The target is a putative conjugative transposon protein from the Terrabacteria group, possibly a single domain of it.

Target sequence: MRRYLFDEHTIIANKTLAKEIGLNEALILQQINYWIEINKKTGKNFYEGRYWAYNSIRSWRENDFDYMSLDTVKRTFVKLEKQGYLISGNFNKDPRDKTKWYTIDEEKLFELYEKI

Starting minibinder sequence: NKKKEEEEKARKAKEAADKAYLEAKALLDQAKALFAQGKPENKKEIQELLDKVEYKLDQIPRLYYEGQFTDPKAAERFEALKSQYLDVYYANQ

Modelled complex:
């Protein structure tokens, strides 16, 4: 039973954040932060004073959020942008490439935690 | 020890990225061959191949992130392949 319930692929969510903004929202922010922290270490994807992560929505779903439907992932990204926790951009070399780049508004997130 | 783990992780990630590149190129070549036939009935099959190309292309930057490595030559050819993908994608619309 331990193998089936508590394998090494367990998802960890910040309960305080999930309560305030939603479980899927918390999971997506946490995973985006993971990639941003890697990019900070390597000096990659630095634009407009911030470090960014980019993937297609399909790539985000297939690789990071395969326990969510594609539509759920799409809606969650849109919601996080509307709430102001994600900032979107486009730094693709080919202007025909519509892949969105994302970063976290750390000030917005800090403001949320000050109200808790 | 930690340095050895990082070097092995980078090597594995580079190998996986090189493989994904070759697979994406092979799929794109198939899509190009079908497109060159000029048959409107191939549009759906071409799009299915292009979807597979896109998925493979999306894996490559993740593997660079995961391996925490820089390879300017690989980055150049990735951008070139992505540009070729976009050429075929918009032509098939």
């Amino acid at each position: 039973m331990r193998r089936y319930l508590f394998d090494e692929h367990t998802i960890i969510a910040n309960k305080t954040l999930a309560k305030e903004i939603g479980l899927n929202e918390a999971l997506i922010l946490q995973q985006i932060n993971y990639w941003i922290e890697i990019n900070k270490k390597t000096g990659k994807n630095f634009y407009e004073g911030r470090y960014w992560a980019y993937n297609s929505i399909r790539s985000w779903r297939e690789n990071d959020f395969d326990y969510m439907s594609l539509d759920t992932v799409k809606r969650t990204f849109v919601k996080l942008e509307k709430q102001g926790y994600l900032i979107s951009g486009n730094f693709n070399k080919d202007p025909r490439d519509k892949t969105k780049w994302y970063t976290i508004d750390e000030e917005k997130l800090f403001e949320l935690y000050e109200k808790i | 020890n930690k340095k050895k783990e990082e070097e092995e992780k980078a090597r594995k990630a580079k190998e996986a990225a090189d493989k994904a590149y070759l697979e994406a190129k092979a799929l794109l070549d198939q899509a190009k061959a079908l497109f060159a036939q000029g048959k409107p009935e191939n549009k759906k099959e071409i799009q299915e191949l292009l979807d597979k190309v896109e998925y493979k292309l999306d894996q490559i930057p993740r593997l660079y992130y995961e391996g925490q490595f820089t390879d300017p030559k690989a980055a150049e050819r990735f951008e070139a392949l992505k540009s070729q993908y976009l050429d075929v994608y918009y032509a098939n619309q």

Every structure and outcome here comes from computer prediction, with nothing measured in the laboratory.

The first variant, K82R/L86T/D87E, alters the binder's third helix. Lys82 forms a salt bridge with target Asp97, Leu86 rests against target Asp94, Arg96 and Asp97, and Asp87 pairs with target Arg96. Predicted affinity is lower, and the binder has no reliable placement. Both charges are preserved, so side-chain length and shape may matter along this target loop, though no single change can be blamed.

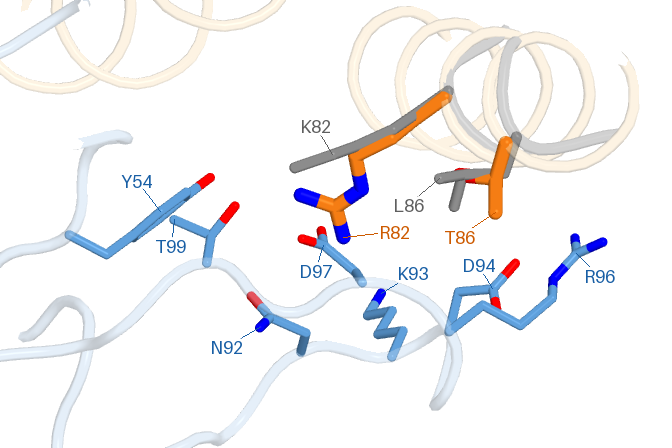
L86T and K82R near target Asp94, Arg96 and Asp97, overlaid on the earlier pose, with old side chains gray, new ones orange and target residues blue. Only one of the repeated predictions is pictured each time, with dashes for its possible hydrogen bonds; a bond that most other predictions lack is treated as absent in the text.

Y65F/F69L/K82E is also made from the starting design. In the binder's second helix, Tyr65 lies against target Trp35 and Asn39 and hydrogen-bonds to target Asn45. Binder Phe69, in the following loop, makes a backbone hydrogen bond to target Lys44, and Lys82 has its salt bridge. The combination is predicted to be harmful, leaving the new contacts uncertain. Repulsion between binder Glu82 and target Asp97 is one plausible cause among the three changes.

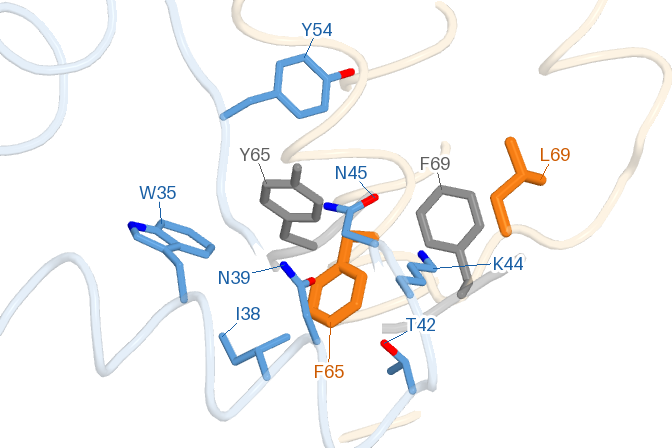
Y65F and F69L overlaid on the earlier pose, near target Trp35, Asn39, Lys44 and Asn45.

L86H changes only the leucine that sits against target Asp94, Arg96 and Asp97. Predicted affinity falls, and no trustworthy pose emerges. Although those neighbours are charged, their side chains also offer nonpolar carbon surfaces, which a polar histidine may cover less well than leucine.

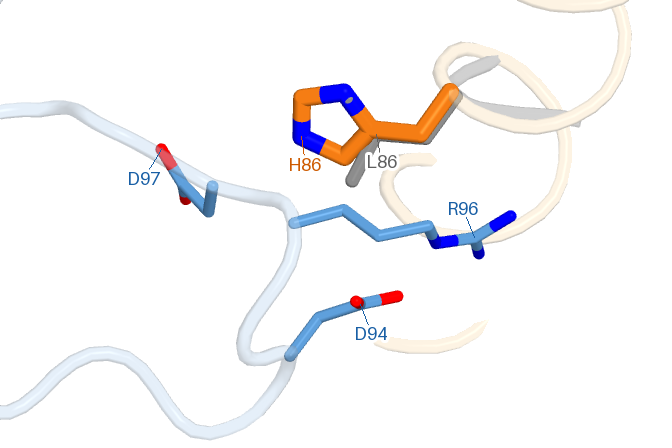
L86H overlaid on the earlier pose, beside target Asp94, Arg96 and Asp97.

Y65K replaces the tyrosine touching target Trp35, Asn39 and Asn45. This change is predicted to be harmful. The binder's position is unresolved, but a long, charged side chain may be costly to bury beside the target's tryptophan.

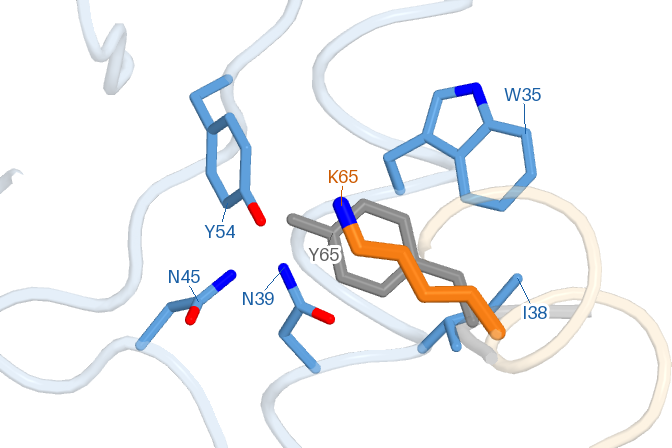
Y65K with target Trp35, Asn39 and Asn45.

Q59K/T70Q/E79D spans both contacting helices and the loop between them. Binder Gln59 hydrogen-bonds to target Asn63, Thr70 grazes target Lys44, and Glu79 leans on target Lys93. Predicted affinity is higher, and this variant becomes the running best. Binder Gln70 now hydrogen-bonds to the backbone of target Thr42, Asp79 stays against target Lys93, and Lys59 has no consistent partner. Elsewhere, binder Asp58 gains a salt bridge to target Arg58, while Gln68 leaves target Thr42 and Tyr90 loses a hydrogen bond to the backbone of target Arg96. The new polar links may outweigh the losses, but the credit belongs to the set.

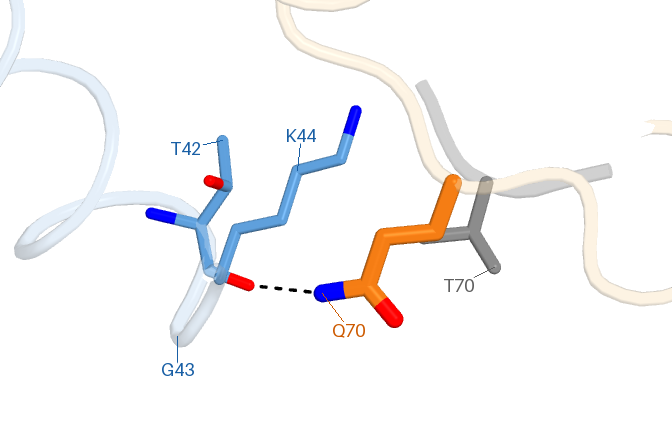
T70Q with target Thr42, Gly43 and Lys44.

E54S/R62D removes the binder's Glu54, which pairs with target Arg58, and its Arg62, which contacts target Trp35 and Asn63 and forms a salt bridge with target Asp64. Predicted affinity is far lower, with no dependable pose. Two charge pairs are removed together, and the new aspartate would probably be repelled by target Asp64.

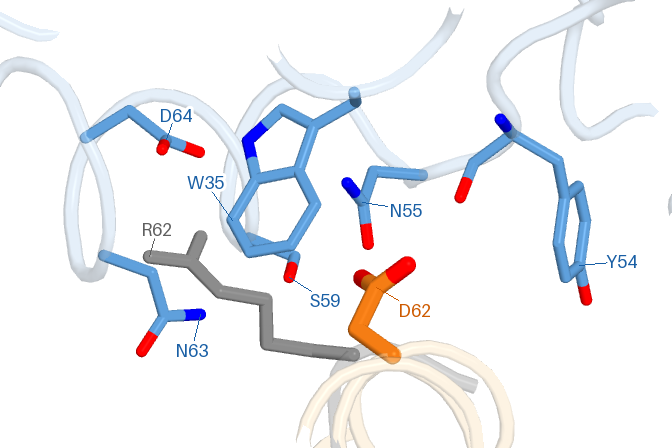
R62D overlaid on the earlier pose, among target Trp35, Asn55, Asn63 and Asp64.

D58E lengthens the acid that hydrogen-bonds to target Ser56 and pairs with target Arg58. It is predicted to be harmless but brings no clear gain, so it is not carried forward. Binder Glu58 keeps both interactions and also nestles against that serine, suggesting room for either length of acid.

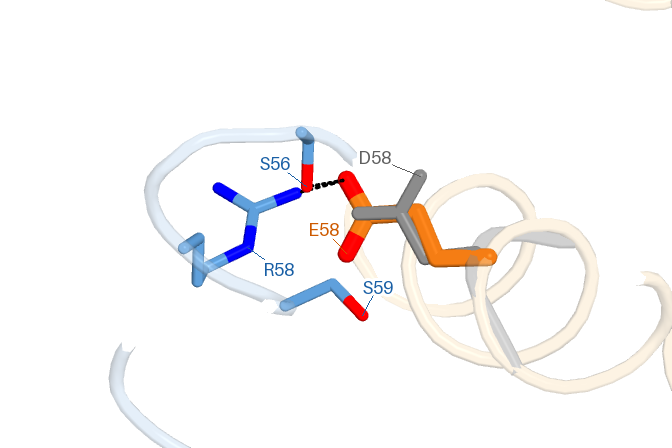
D58E with target Ser56, Arg58 and Ser59.

In R62P/S83V, the binder gives up Arg62, with its contacts to target Trp35, Asn63 and Asp64, and Ser83, which hydrogen-bonds to target Asp94 and, through backbone, to target Arg96. The pair is predicted to be very harmful, and the complex cannot be modelled with confidence. Proline tends to disrupt a helix and valine lacks serine's hydroxyl, so either could be responsible.

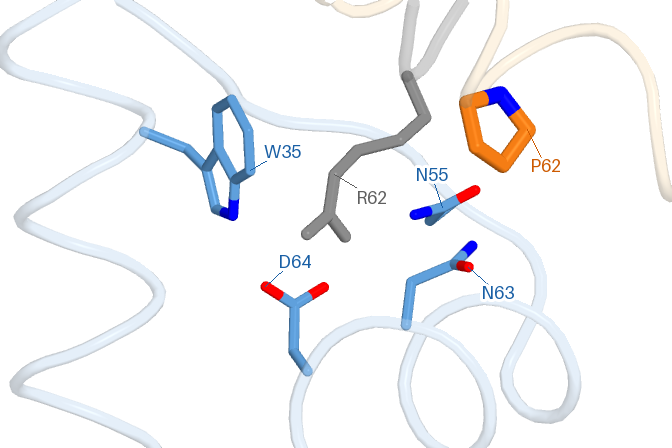
R62P with target Trp35, Asn55, Asn63 and Asp64.

D87E, now on its own, extends the aspartate paired with target Arg96. Predicted affinity is lower, and the binder finds no convincing position. Since the charge is unchanged, this salt bridge probably depends on aspartate's shorter reach. The same change may have contributed to the first variant's result.

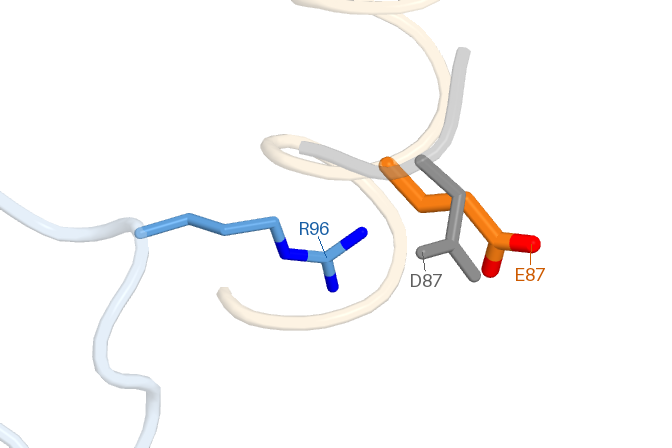
D87E beside target Arg96.

Y65A trims the tyrosine to a methyl group. In the running best, that tyrosine touches target Trp35 and hydrogen-bonds to target Asn45 and the backbone of target Tyr54. Predicted affinity is much higher, making this the new running best. Binder Ala65 still touches the tryptophan, and hydrogen bonds appear from binder Lys59, Arg62 and Glu66 to target Asn63, Asn55 and Tyr34, respectively. Binder Asp58 loses its salt bridge, and Ser83 its bond to target Asp94. Removing the ring may let the helix settle into a better fit, which a long lysine would not have allowed. A residue can make several contacts and still be in the way.

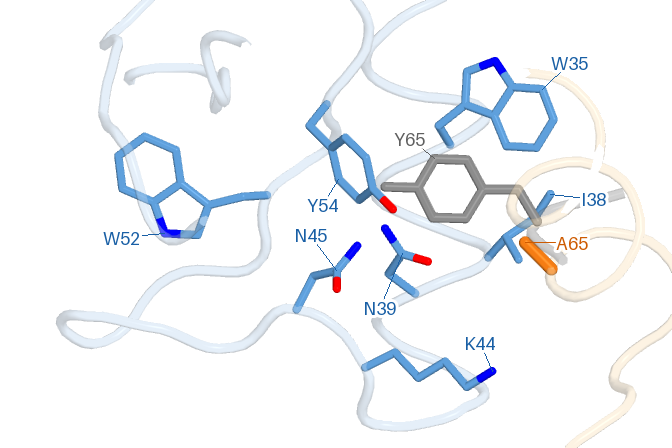
Y65A with target Trp35, Asn39, Asn45 and Tyr54.

R62Y/S83A/Y90F alters three polar binder residues. Arg62 engages target Trp35, Asn55, Asn63 and Asp64, while Ser83 and Tyr90 both hydrogen-bond to target Arg96. Predicted affinity drops sharply, and no reliable pose remains. Deleting two hydroxyls may loosen the hold on that arginine, and a rigid ring may crowd binder position 62, but these effects cannot be separated.

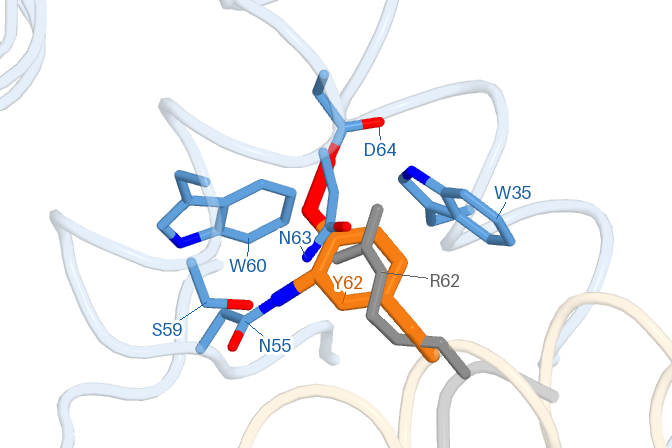
R62Y with target Trp35, Asn55, Asn63 and Asp64.

D51N neutralizes a second-helix aspartate that has no regular contact with the target. The change is predicted to be harmful. Binder Asn51 has no partner either, and Gln68 returns to target Thr42, so the contacts do not explain the result. A longer-range attraction to the positively charged target may have been lost.

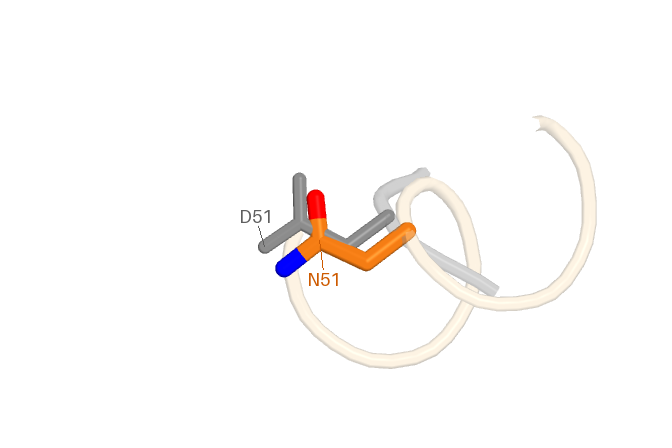
D51N, with no target residue near enough to be drawn.

E54D/K59E shortens binder Glu54, now only brushing target Ser56 and Arg58, and reverses the charge of Lys59, which hydrogen-bonds to target Asn63. Predicted affinity goes down. Binder Asp54 gains a salt bridge to target Arg58 and Gln68 again meets target Thr42, but Glu59 makes no lasting contact. An acid at binder position 59 may be unwelcome near target Glu62 and Asp64, although this variant does not isolate it.

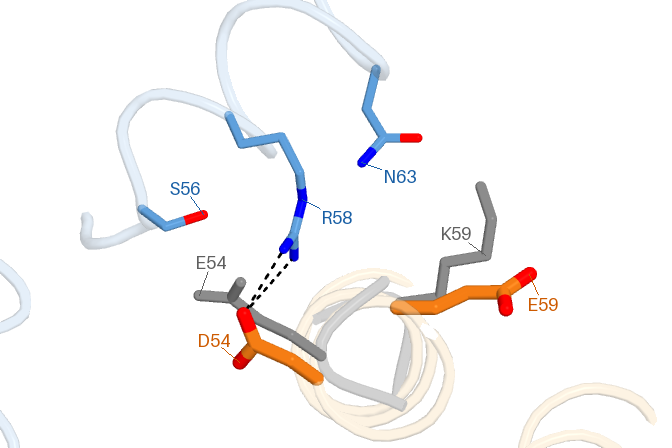
E54D and K59E with target Ser56, Arg58 and Asn63.

Y55F/P61I/F69W replaces binder Tyr55, which lies on target Glu62, along with Pro61 and Phe69, which skim target Tyr54 and Lys44, respectively. Together the changes are predicted to be harmful. Binder Phe55 touches target Glu62 and Asn63, Ile61 loses contact, and Trp69 remains peripheral. Binder Asp58 gains contacts with target Asn55, Ser56 and Ser59, while Lys59 loses its hydrogen bond. These mixed shifts offer no clear explanation.

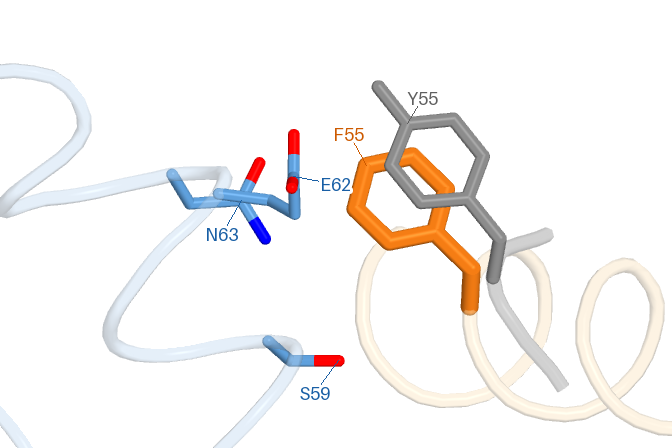
Y55F with target Ser59, Glu62 and Asn63.

P61F/F69V revisits the two binder residues lightly touching target Tyr54 and Lys44. Here predicted affinity is much lower, and the binding arrangement becomes uncertain. Such faint contacts hardly account for the loss. Phenylalanine may be too large in place of proline, or the original residues may help shape the binder's helix and loop.

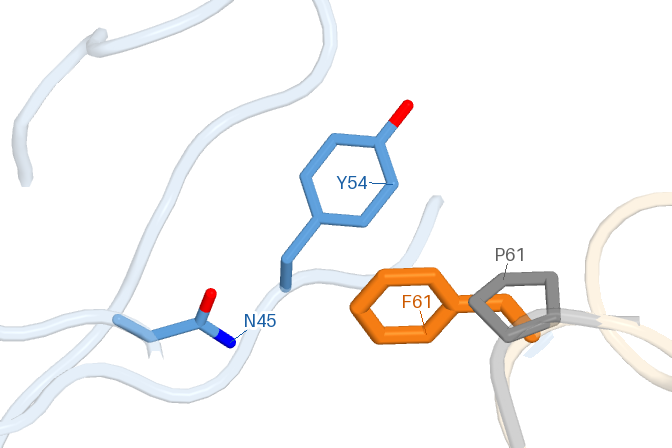
P61F near target Asn45 and Tyr54.

K82E/S83N/L86R returns to the third helix, where Lys82 pairs with target Asp97, Ser83 hydrogen-bonds to target Arg96, and Leu86 sits on target Asp94. The set is predicted to be strongly harmful and yields no credible pose. It would put an acid near target Asp97 and an arginine near target Arg96, so like-charge repulsion is a reasonable guess, with the larger Asn83 of the binder another possible factor.

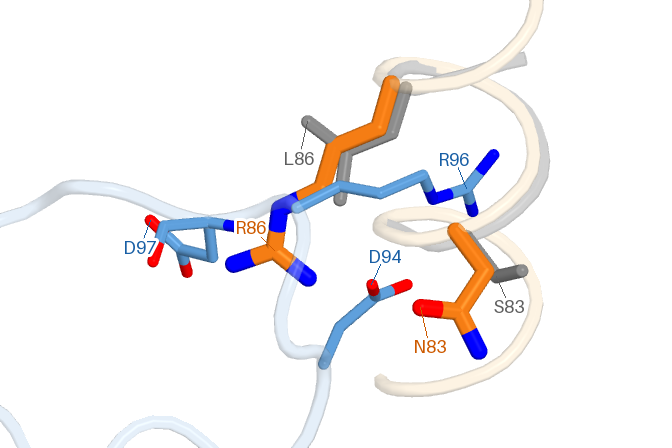
L86R and S83N overlaid on the earlier pose, beside target Asp94, Arg96 and Asp97.

Y55V/R62Q shrinks two second-helix side chains. Tyr55 rests on target Glu62, and Arg62 contacts target Trp35, Asn55, Asn63 and Asp64. Predicted affinity rises, and both changes enter the running best. Binder Val55 fits against target Arg58 and Glu62, while Gln62 keeps the contact with target Trp35 and the hydrogen bond to target Asn55. Binder Asp51 now forms a salt bridge with target Arg58, hinting at why its charge mattered earlier, and Glu54 settles on target Ser56. Contacts from binder Lys59, Ala65 and Gln70 fade. The smaller pair may let the helix reseat itself, and the salt bridge to target Asp64 proves dispensable in this combination.

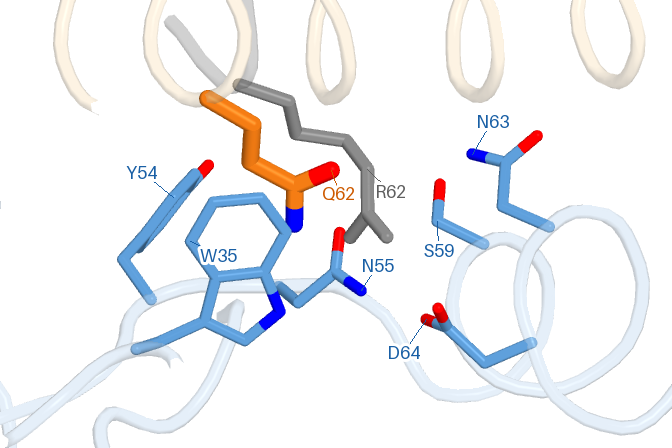
R62Q with target Trp35, Asn55, Asn63 and Asp64.

K59T/Q70E/D79E changes binder Lys59 and Gln70, which only just reach target Asn63 and Lys44, and Asp79, which pairs with target Lys93. Predicted affinity is essentially unchanged, so the running best stands. Binder Thr59 hydrogen-bonds to target Asn63, Glu70 stays marginal, and Glu79 keeps the salt bridge. These positions appear to allow some variety.

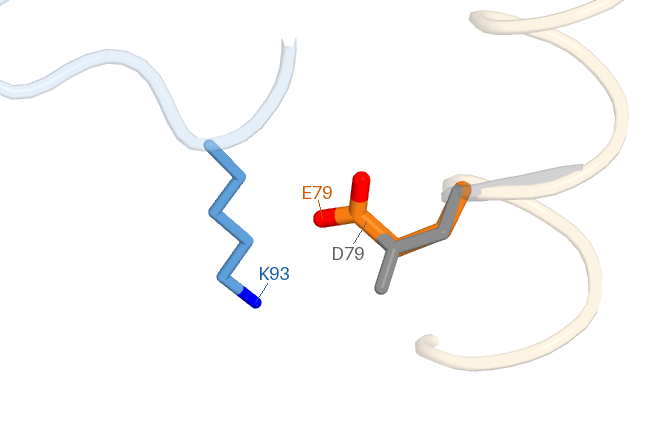
D79E beside target Lys93.

E54F/K59R/L86F enlarges three binder residues: Glu54 against target Ser56, Lys59 at the edge of target Asn63, and Leu86 on target Asp94, Arg96 and Asp97. The trio is predicted to be harmless, with no advantage, and is not kept. Binder Phe54 stays on the serine, Arg59 grazes target Trp35 and Asn63, and Phe86 covers target Arg96 and Asp97. Tolerance of this ring suggests that histidine's trouble at position 86 was polarity more than size.

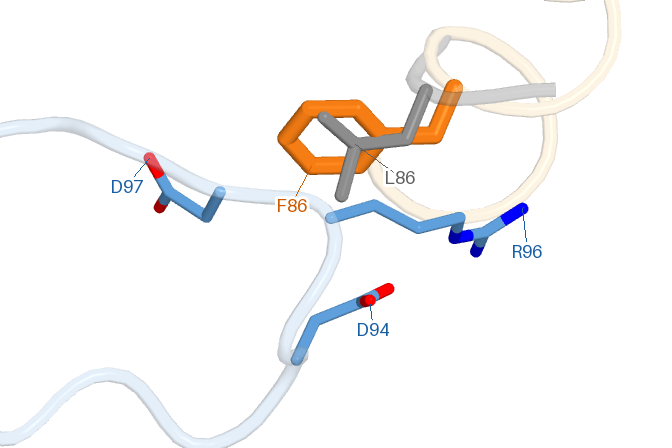
L86F with target Asp94, Arg96 and Asp97.

The best design overall is the one produced by Y55V/R62Q. It carries Y55V/Q59K/R62Q/Y65A/T70Q/E79D relative to the start, with much higher predicted affinity and a confidently modelled interface.

Final sequence: NKKKEEEEKARKAKEAADKAYLEAKALLDQAKALFAQGKPENKKEIQELLDKVEVKLDKIPQLYAEGQFQDPKAAERFDALKSQYLDVYYANQ

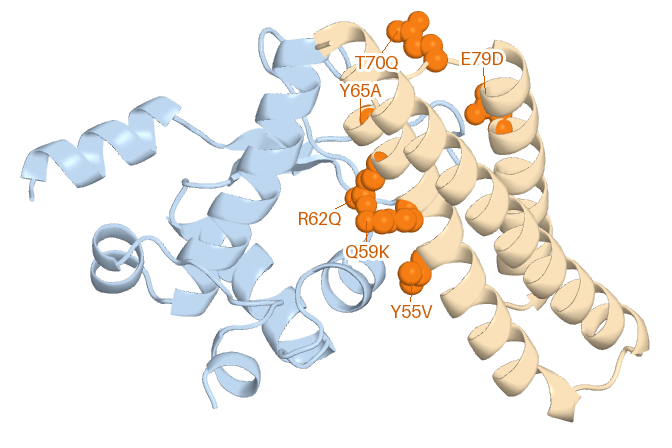
The final complex, with the target pale blue, the binder pale orange and side chains that differ from the start as orange spheres.

The predictions favor a binder that holds this target with two helices. On the second helix, they favor an acid at 51 for target Arg58, an acid at 58 for target Ser56 and Ser59, and Gln62 and Glu66 against target Trp35, hydrogen-bonding to target Asn55 and Tyr34. Compact side chains suit this face, most clearly alanine at 65, and also valine at 55 when paired with Gln62.

On the third helix, they favor an acid at 79 for target Lys93, Lys82 for target Asp97, a nonpolar leucine or phenylalanine at 86, and Ser83, Asp87 and Tyr90 around target Arg96. Binder positions 54, 59 and 70 look more permissive. The clearest things to avoid are asparagine at 51, lysine or tyrosine at 65, histidine at 86 and glutamate at 87. Combined changes also argue, less directly, against an acid at 59 or 82, bulk at 61, aspartate, proline or tyrosine at 62, and replacing Ser83.